Reshaping a nanobody against a bacterial SoxY domain

The target, a bacterial Ig-like SoxY domain-containing protein: MVPVSVSVDSPMTSTSYVKHIYVLADKNRIPIVTRVTLAPEAGRAFMGANIRLGETGDVRAIVEQSDGTLLQVKREVKVTVGGCGG

The starting nanobody: QVQLQESGGGLVQAGGSLRLSCAASGRTFSIYSMGWFRKAPGKEREFVAAINLGSGSTYYADSVKGRFAFSRDNAKNTVYLQMNSLKPEDTAVYYCVAVPYPAGKVIIFTDDDYWGQGTQVTVSS

A model of the two together, with the target as the first chain:
């Protein structure tokens, strides 16, 4: 399990907020790892998750904003200990 | 590699202020974003604040918004967290983190990033 945190620059107001954050691990058998649904009352556009990685690979965050626009970022996350796919 | 050293923690009465520092040293490479997290005993590590060093945009947890502020000194490779109106629930070890990957509005933090060793902040009632 690899801990990741996702932070989004958003005011989290009733008219402008993060609606969903999706975390994907591109090399997992089922890439979508988790989804968080937020409301403006959450006060912050942030999530933390422990994700399962079988091997070193890209982790993506896909952010759906309240106006329907999507933001995306990815980064490589290493699996350095005990991995089968190393 | 990059090493981060936090300082400025201590004991303070509720309503007081502290300024934390996070100085980066070691191998030179681009640092694109920095953040502050905190961990209280018995709790998971909690996001406090982040800054995109390219755009200068700052982001805060709701629990600290309006009370905490980022600033930076690029000449010293140092960022600061000004903490005002401190409350007992702000008691924690505060860690800074440096993200050596390009980031826009969305920042992914991982344990593979560069983390400091932490500085204790204790707020008495």

The site is a surface of target strands and adjoining loops. The binder's CDR3 runs alongside one strand, with F109, I107 and K105 making backbone hydrogen bonds to target S5, S7 and D9. Binder V106 and I108 cover a hydrophobic patch that includes target A61, V63, L71 and V73. Binder D113 forms a salt bridge with target R75, and framework F37 and F47 rest against target F46.

All structures and binding effects here come from computation, not measurement. Numbering is sequential along each chain, and residues are the binder's unless marked as the target's. Each step mutates the parent, the best design so far, and is compared with it.

Step 1. Do Y59→H, Y101→R, F109→Y and D113→Y together compromise binding?

Prediction: Yes, binding is compromised. The variant cannot be placed reliably, so its contacts are unknown. In the parent, Y101 and D113 both meet target R75. Removing the acid while adding a positive charge nearby may be unfavorable, though no mutation is isolated.

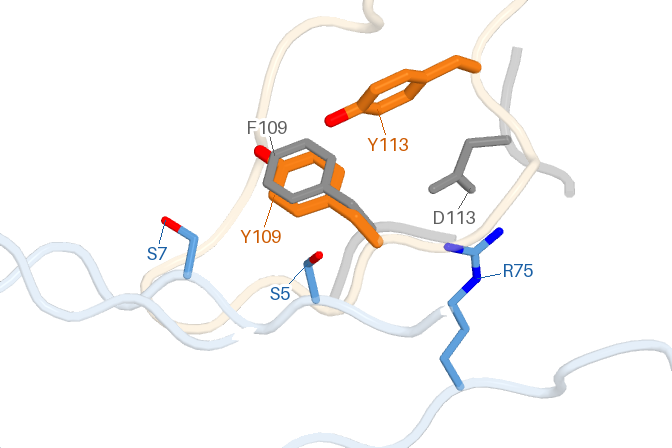
F109→Y and D113→Y near target S5, S7 and R75, with old side chains gray, new ones orange and target residues blue. Only one of the repeated predictions is pictured each time, with dashes for its possible hydrogen bonds; a bond that most other predictions lack is treated as absent in the text.

Step 2. Will Y59→L with V99→A let the binder engage the target more strongly?

Prediction: No, far less strongly. Y59 in CDR2 lies against target D9, while V99 in CDR3 only grazes target R75. Both side chains shrink, and without a dependable model of the complex, either could be responsible.

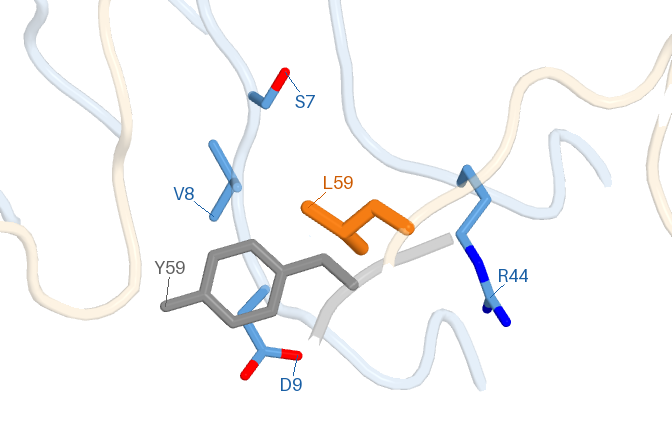
Y59→L beside target S7, V8, D9 and R44.

Step 3. Is I108→Y a gain or a loss for binding?

Prediction: Seemingly a large loss. I108 nestles against target A61, V73 and R75. The variant's placement is uncertain, but a bulky ring with a polar tip probably fits this largely hydrophobic spot poorly.

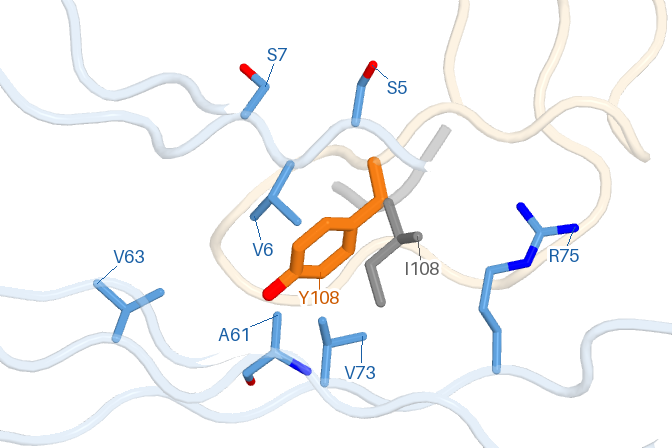
I108→Y, laid onto the parent's pose, near target A61, V63, V73 and R75.

Step 4. Do Y59→G and I107→R compromise binding?

Prediction: They don't; they strengthen it. R107 keeps the backbone bond to target S7 and adds a salt bridge with target D9. Where Y59 leaned on that aspartate, G59 offers a backbone hydrogen bond. I108 also reaches target V59 and R60, although some packing elsewhere lapses. Removing the ring may make room for arginine, but their contributions cannot be separated. This variant becomes the parent.

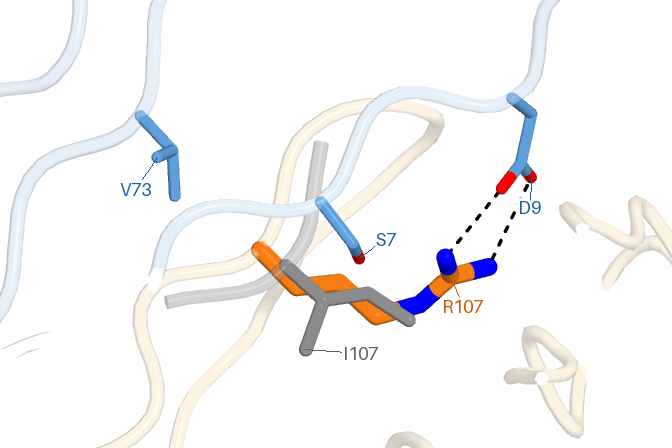
I107→R with target S7, D9 and V73.

Step 5. Will Y32→K let the binder engage the target more strongly?

Prediction: No, about as strongly. Neither residue at this CDR1 position holds a steady target contact, which may explain the tolerance. S57 and D62 lose contacts at little apparent cost. The parent stays.

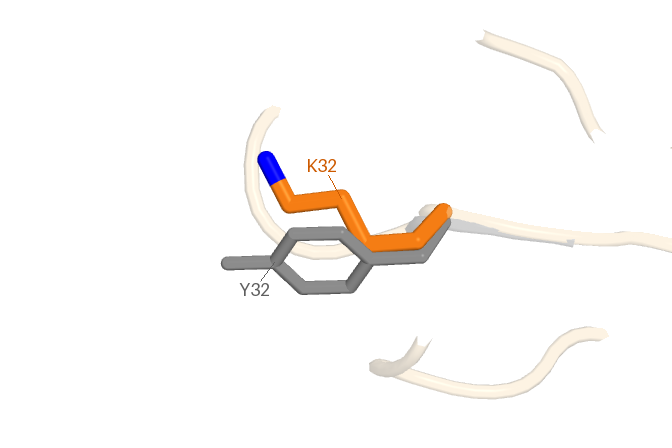
Y32→K, with the parent laid onto the new pose and no target residue close enough to draw.

Step 6. Is S57→G with D112→T a gain or a loss for binding?

Prediction: Seemingly a loss. Glycine gives up the hydrogen bond from S57 to target D9. Threonine only brushes target K78, whose backbone D112 hydrogen-bonds. Either missing polar contact could account for the decline.

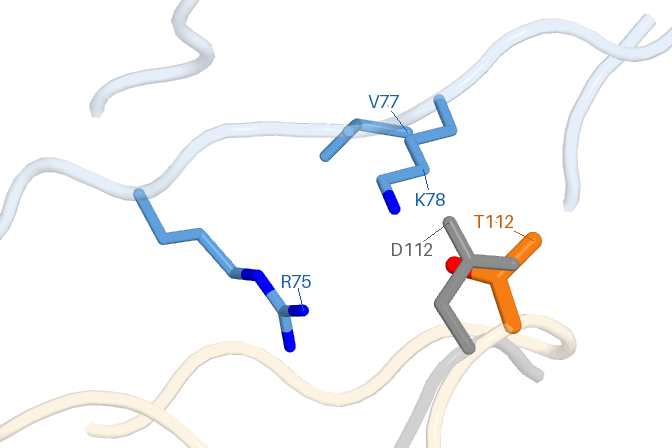
D112→T near target R75, V77 and K78.

Step 7. Do S57→T, G59→Y, Y101→G and K105→F compromise binding?

Prediction: Yes, severely. In the parent, S57, G59 and K105 all bond to target D9, and Y101 lies against target R75. No trustworthy arrangement emerges for the variant. Crowding around the aspartate and lost packing at the arginine are both plausible causes.

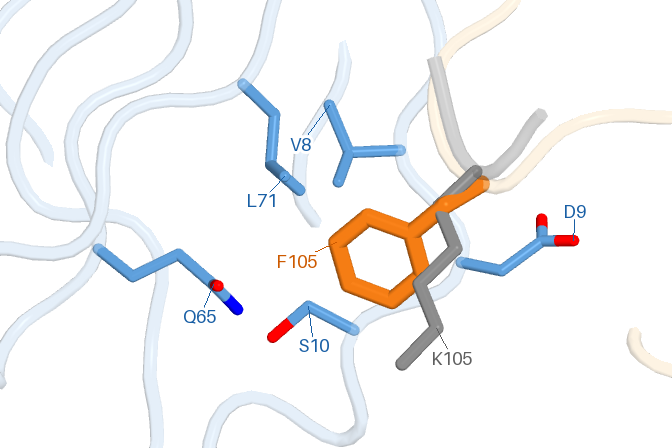
K105→F among target V8, D9, S10, Q65 and L71.

Step 8. Will K105→F alone let the binder engage the target more strongly?

Prediction: No, less strongly. F105 keeps both the backbone bond and the packing with target D9, while D62 loses its bond to target R44. The local contacts do not explain the decline, though an aromatic ring may be a poor neighbor for the acid.

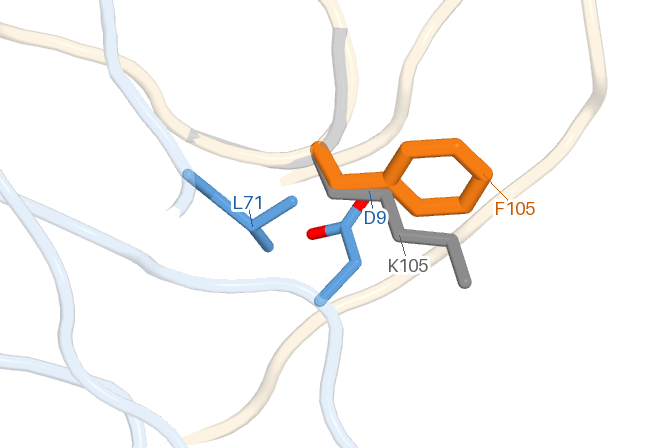
K105→F beside target D9 and L71.

Step 9. Is V106→F a gain or a loss for binding?

Prediction: Seemingly a large loss. V106 sits against target V63, L71 and V73, and the variant finds no convincing fit. Since phenylalanine is also hydrophobic, size or shape is the likely problem.

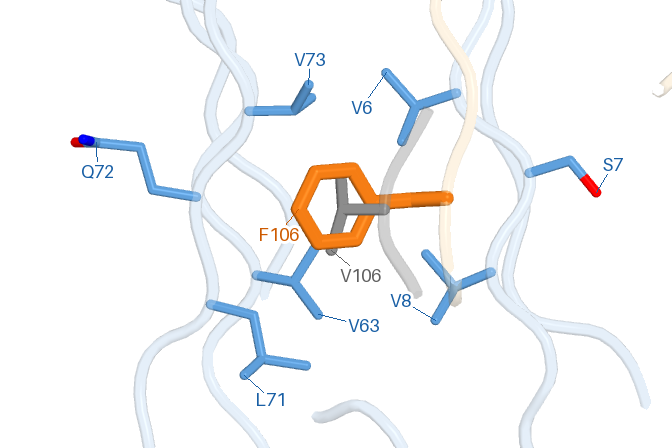
V106→F near target V8, V63, L71 and V73.

Step 10. Do S57→T, G59→K, G104→Y and D112→E compromise binding?

Prediction: Yes, severely. S57 and G59 bond to target D9, D112 bonds to target K78, and G104 has no lasting contact. Every replacement is larger, so crowding is possible, but the modelled complex is too uncertain to show it.

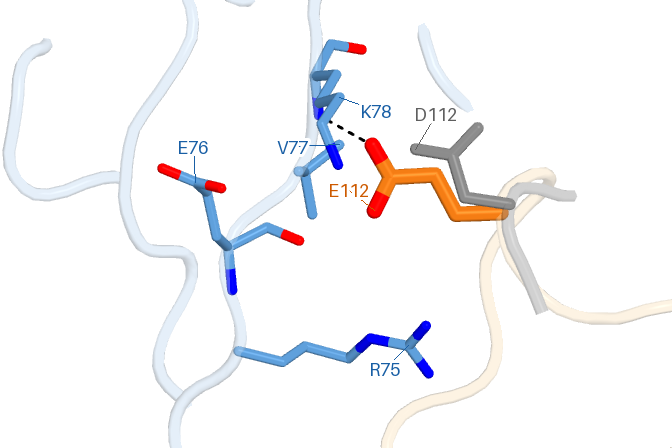
D112→E beside target R75, E76, V77 and K78.

Step 11. Will A50→V let the binder engage the target more strongly?

Prediction: No, far less strongly. Neither side chain steadily touches the target, yet F47 loses target S7, S57 loses target D9 and D62 loses target G43, while K105 gains target L71. The extra bulk in CDR2 may act indirectly, by displacing neighbors that form the interface.

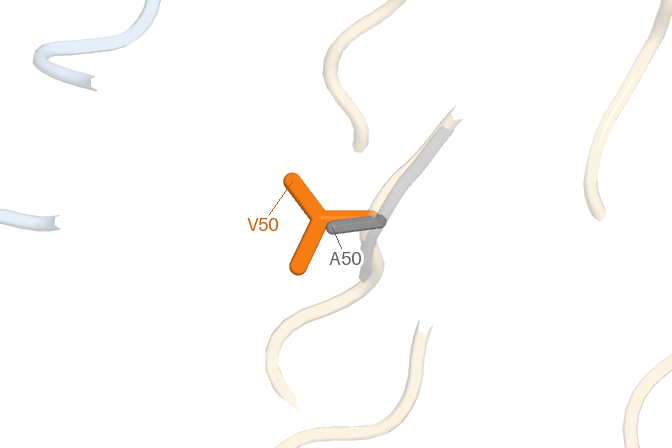
A50→V, with the parent laid onto the new pose and no target residue within drawing range.

Step 12. Is G104→R a gain or a loss for binding?

Prediction: Seemingly a large loss. Contacts offer no explanation, since G104 has no steady partner and the variant has no reliable placement. Glycine may allow a CDR3 bend that larger residues resist.

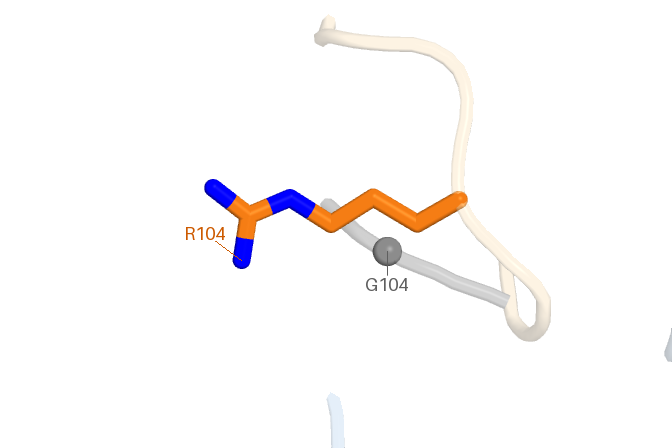
G104→R, with no target residue near enough to show.

Step 13. Do V106→A, F109→G, T110→L and D112→A compromise binding?

Prediction: Yes, severely. V106 meets the hydrophobic patch, F109 target S5, T110 target V4 and R75, and D112 target K78. The new contacts cannot be assigned, but trimming three of these side chains probably removes much of CDR3's support.

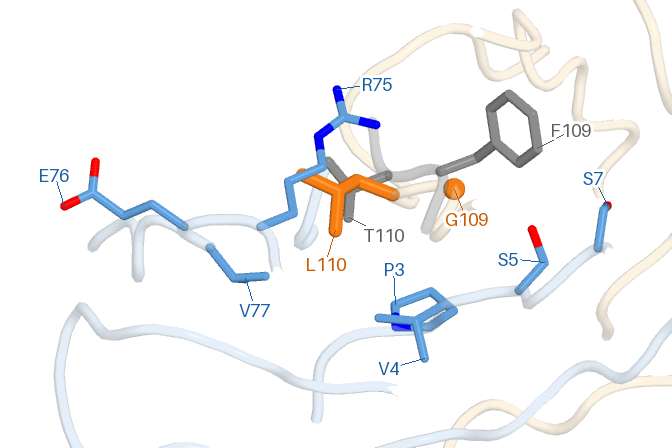
T110→L and F109→G near target V4, S5, R75 and V77.

Step 14. Will F109→G alone let the binder engage the target more strongly?

Prediction: No, far less strongly. F109 both rests against target S5 and pairs with its backbone, and this mutation is enough to leave the complex poorly defined. Glycine can still make backbone bonds, so the missing ring or the added flexibility is the likely cause.

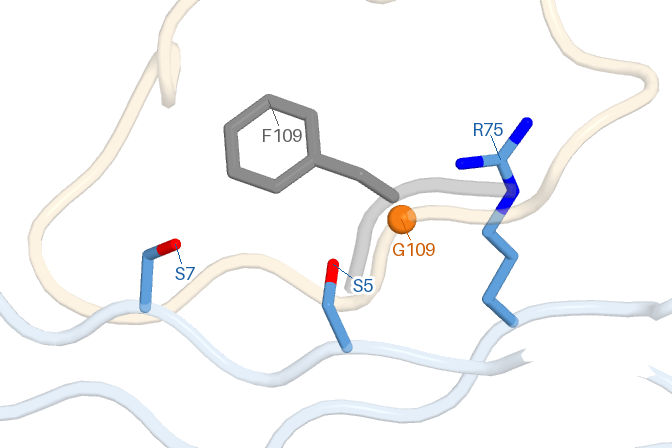
F109→G with target S5, S7 and R75.

Step 15. Is G59→L with K105→N a gain or a loss for binding?

Prediction: Seemingly a large loss. Both parent residues bond to target D9 through their backbones. Leucine might crowd the R107 salt bridge there, but no credible pose confirms this, and asparagine may share the blame.

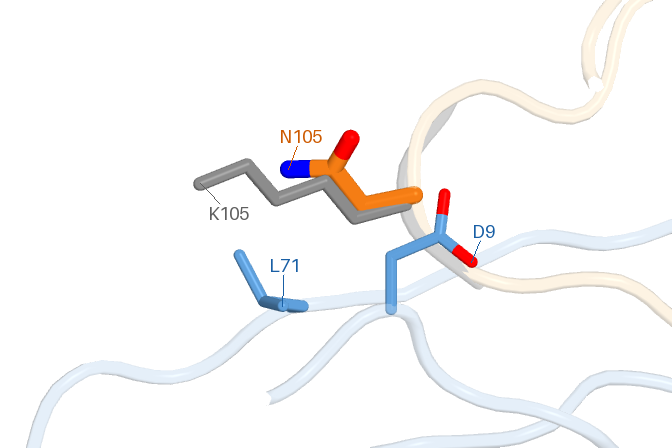
K105→N near target D9 and L71.

Step 16. Do G59→N, R107→K, I108→L and D112→L compromise binding?

Prediction: Yes, severely. The parent residues engage target D9, the hydrophobic patch and target K78, and where their replacements sit is unresolved. Lysine keeps the charge and leucine at 108 the hydrophobicity, but neither substitution can be judged apart from the rest.

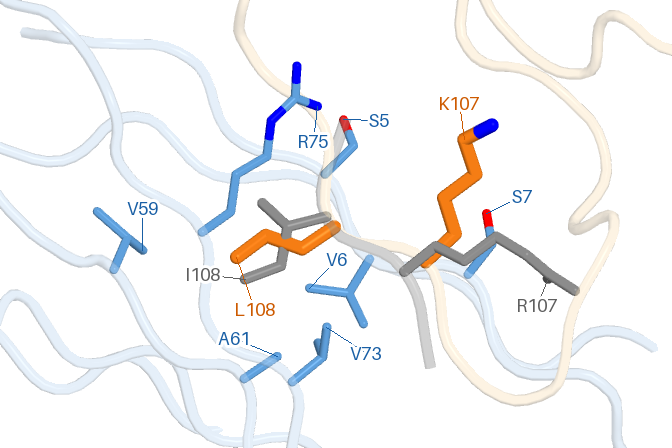
I108→L and R107→K near target S7, V59, A61, V73 and R75.

Step 17. Will T58→F let the binder engage the target more strongly?

Prediction: Yes, more strongly. T58 only skims target D9, whereas F58 reaches it with a backbone hydrogen bond. D62 loses its bond to target R44, and D112 its packing against target K78. Because the new bond uses the backbone, the ring may help by repositioning CDR2. This variant becomes the parent.

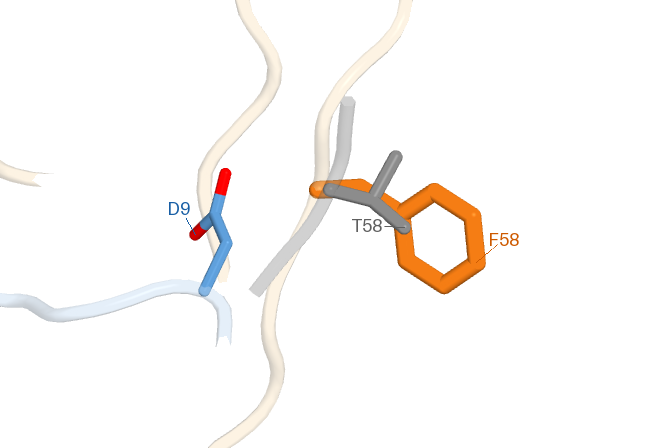
T58→F beside target D9.

Step 18. Is the combination of Y32→K, F58→T, V99→L and K105→P a gain or a loss for binding?

Prediction: Seemingly a gain. P105 keeps lysine's backbone bond and packing with target D9. L99, like valine, only grazes target R75, and position 32 still has no steady contact. Positions 57, 58 and 59 lose their bonds to target D9, while D111 gains target P3. These contacts do not readily explain the improvement. Proline may stiffen CDR3 in a suitable shape, but its effect is not isolated. All four mutations are kept.

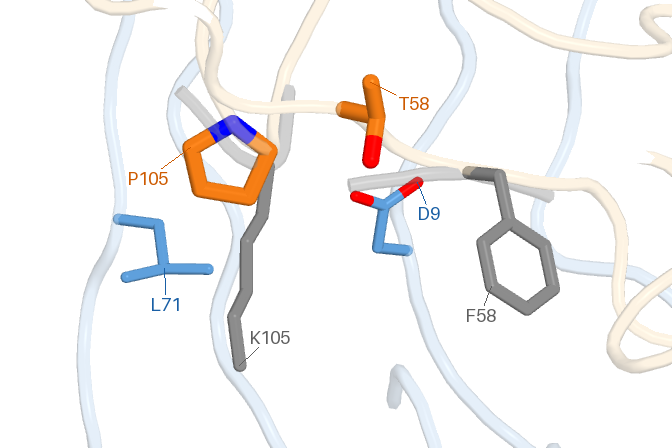
K105→P and F58→T with target D9 and L71.

The best design overall is the one from step 18: QVQLQESGGGLVQAGGSLRLSCAASGRTFSIKSMGWFRKAPGKEREFVAAINLGSGSTGYADSVKGRFAFSRDNAKNTVYLQMNSLKPEDTAVYYCVALPYPAGPVRIFTDDDYWGQGTQVTVSS

It carries Y32→K, Y59→G, V99→L, K105→P and I107→R, with position 58 back to threonine. It is predicted to bind far better than the starting nanobody, and its modelled interface is moderately confident.

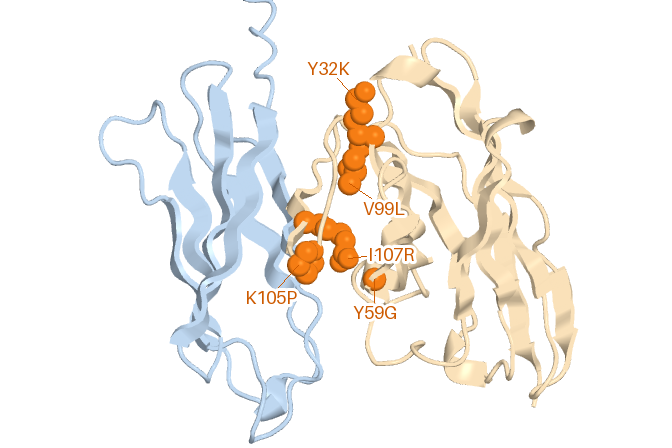
The whole final complex, with the target pale blue, the binder pale orange and side chains that differ from the start as orange spheres.

The predictions favor a CDR3 that pairs its backbone with target S5, S7 and D9 through positions 109, 107 and 105. Along it, they favor compact aliphatic side chains at 106 and 108 for the hydrophobic patch, and phenylalanine at 109. Arginine at 107 complements target D9, with glycine at 59 as its companion, and proline is accommodated at 105, although each arrives with other mutations. The best model also keeps Y101 and acidic D113 at target R75, and aromatic F37 and F47 at target F46.

The predictions disfavor aromatic replacements at 105, 106 and 108, and glycine at 109. They also favor leaving A50 and G104 small, even though neither makes a steady contact with the target.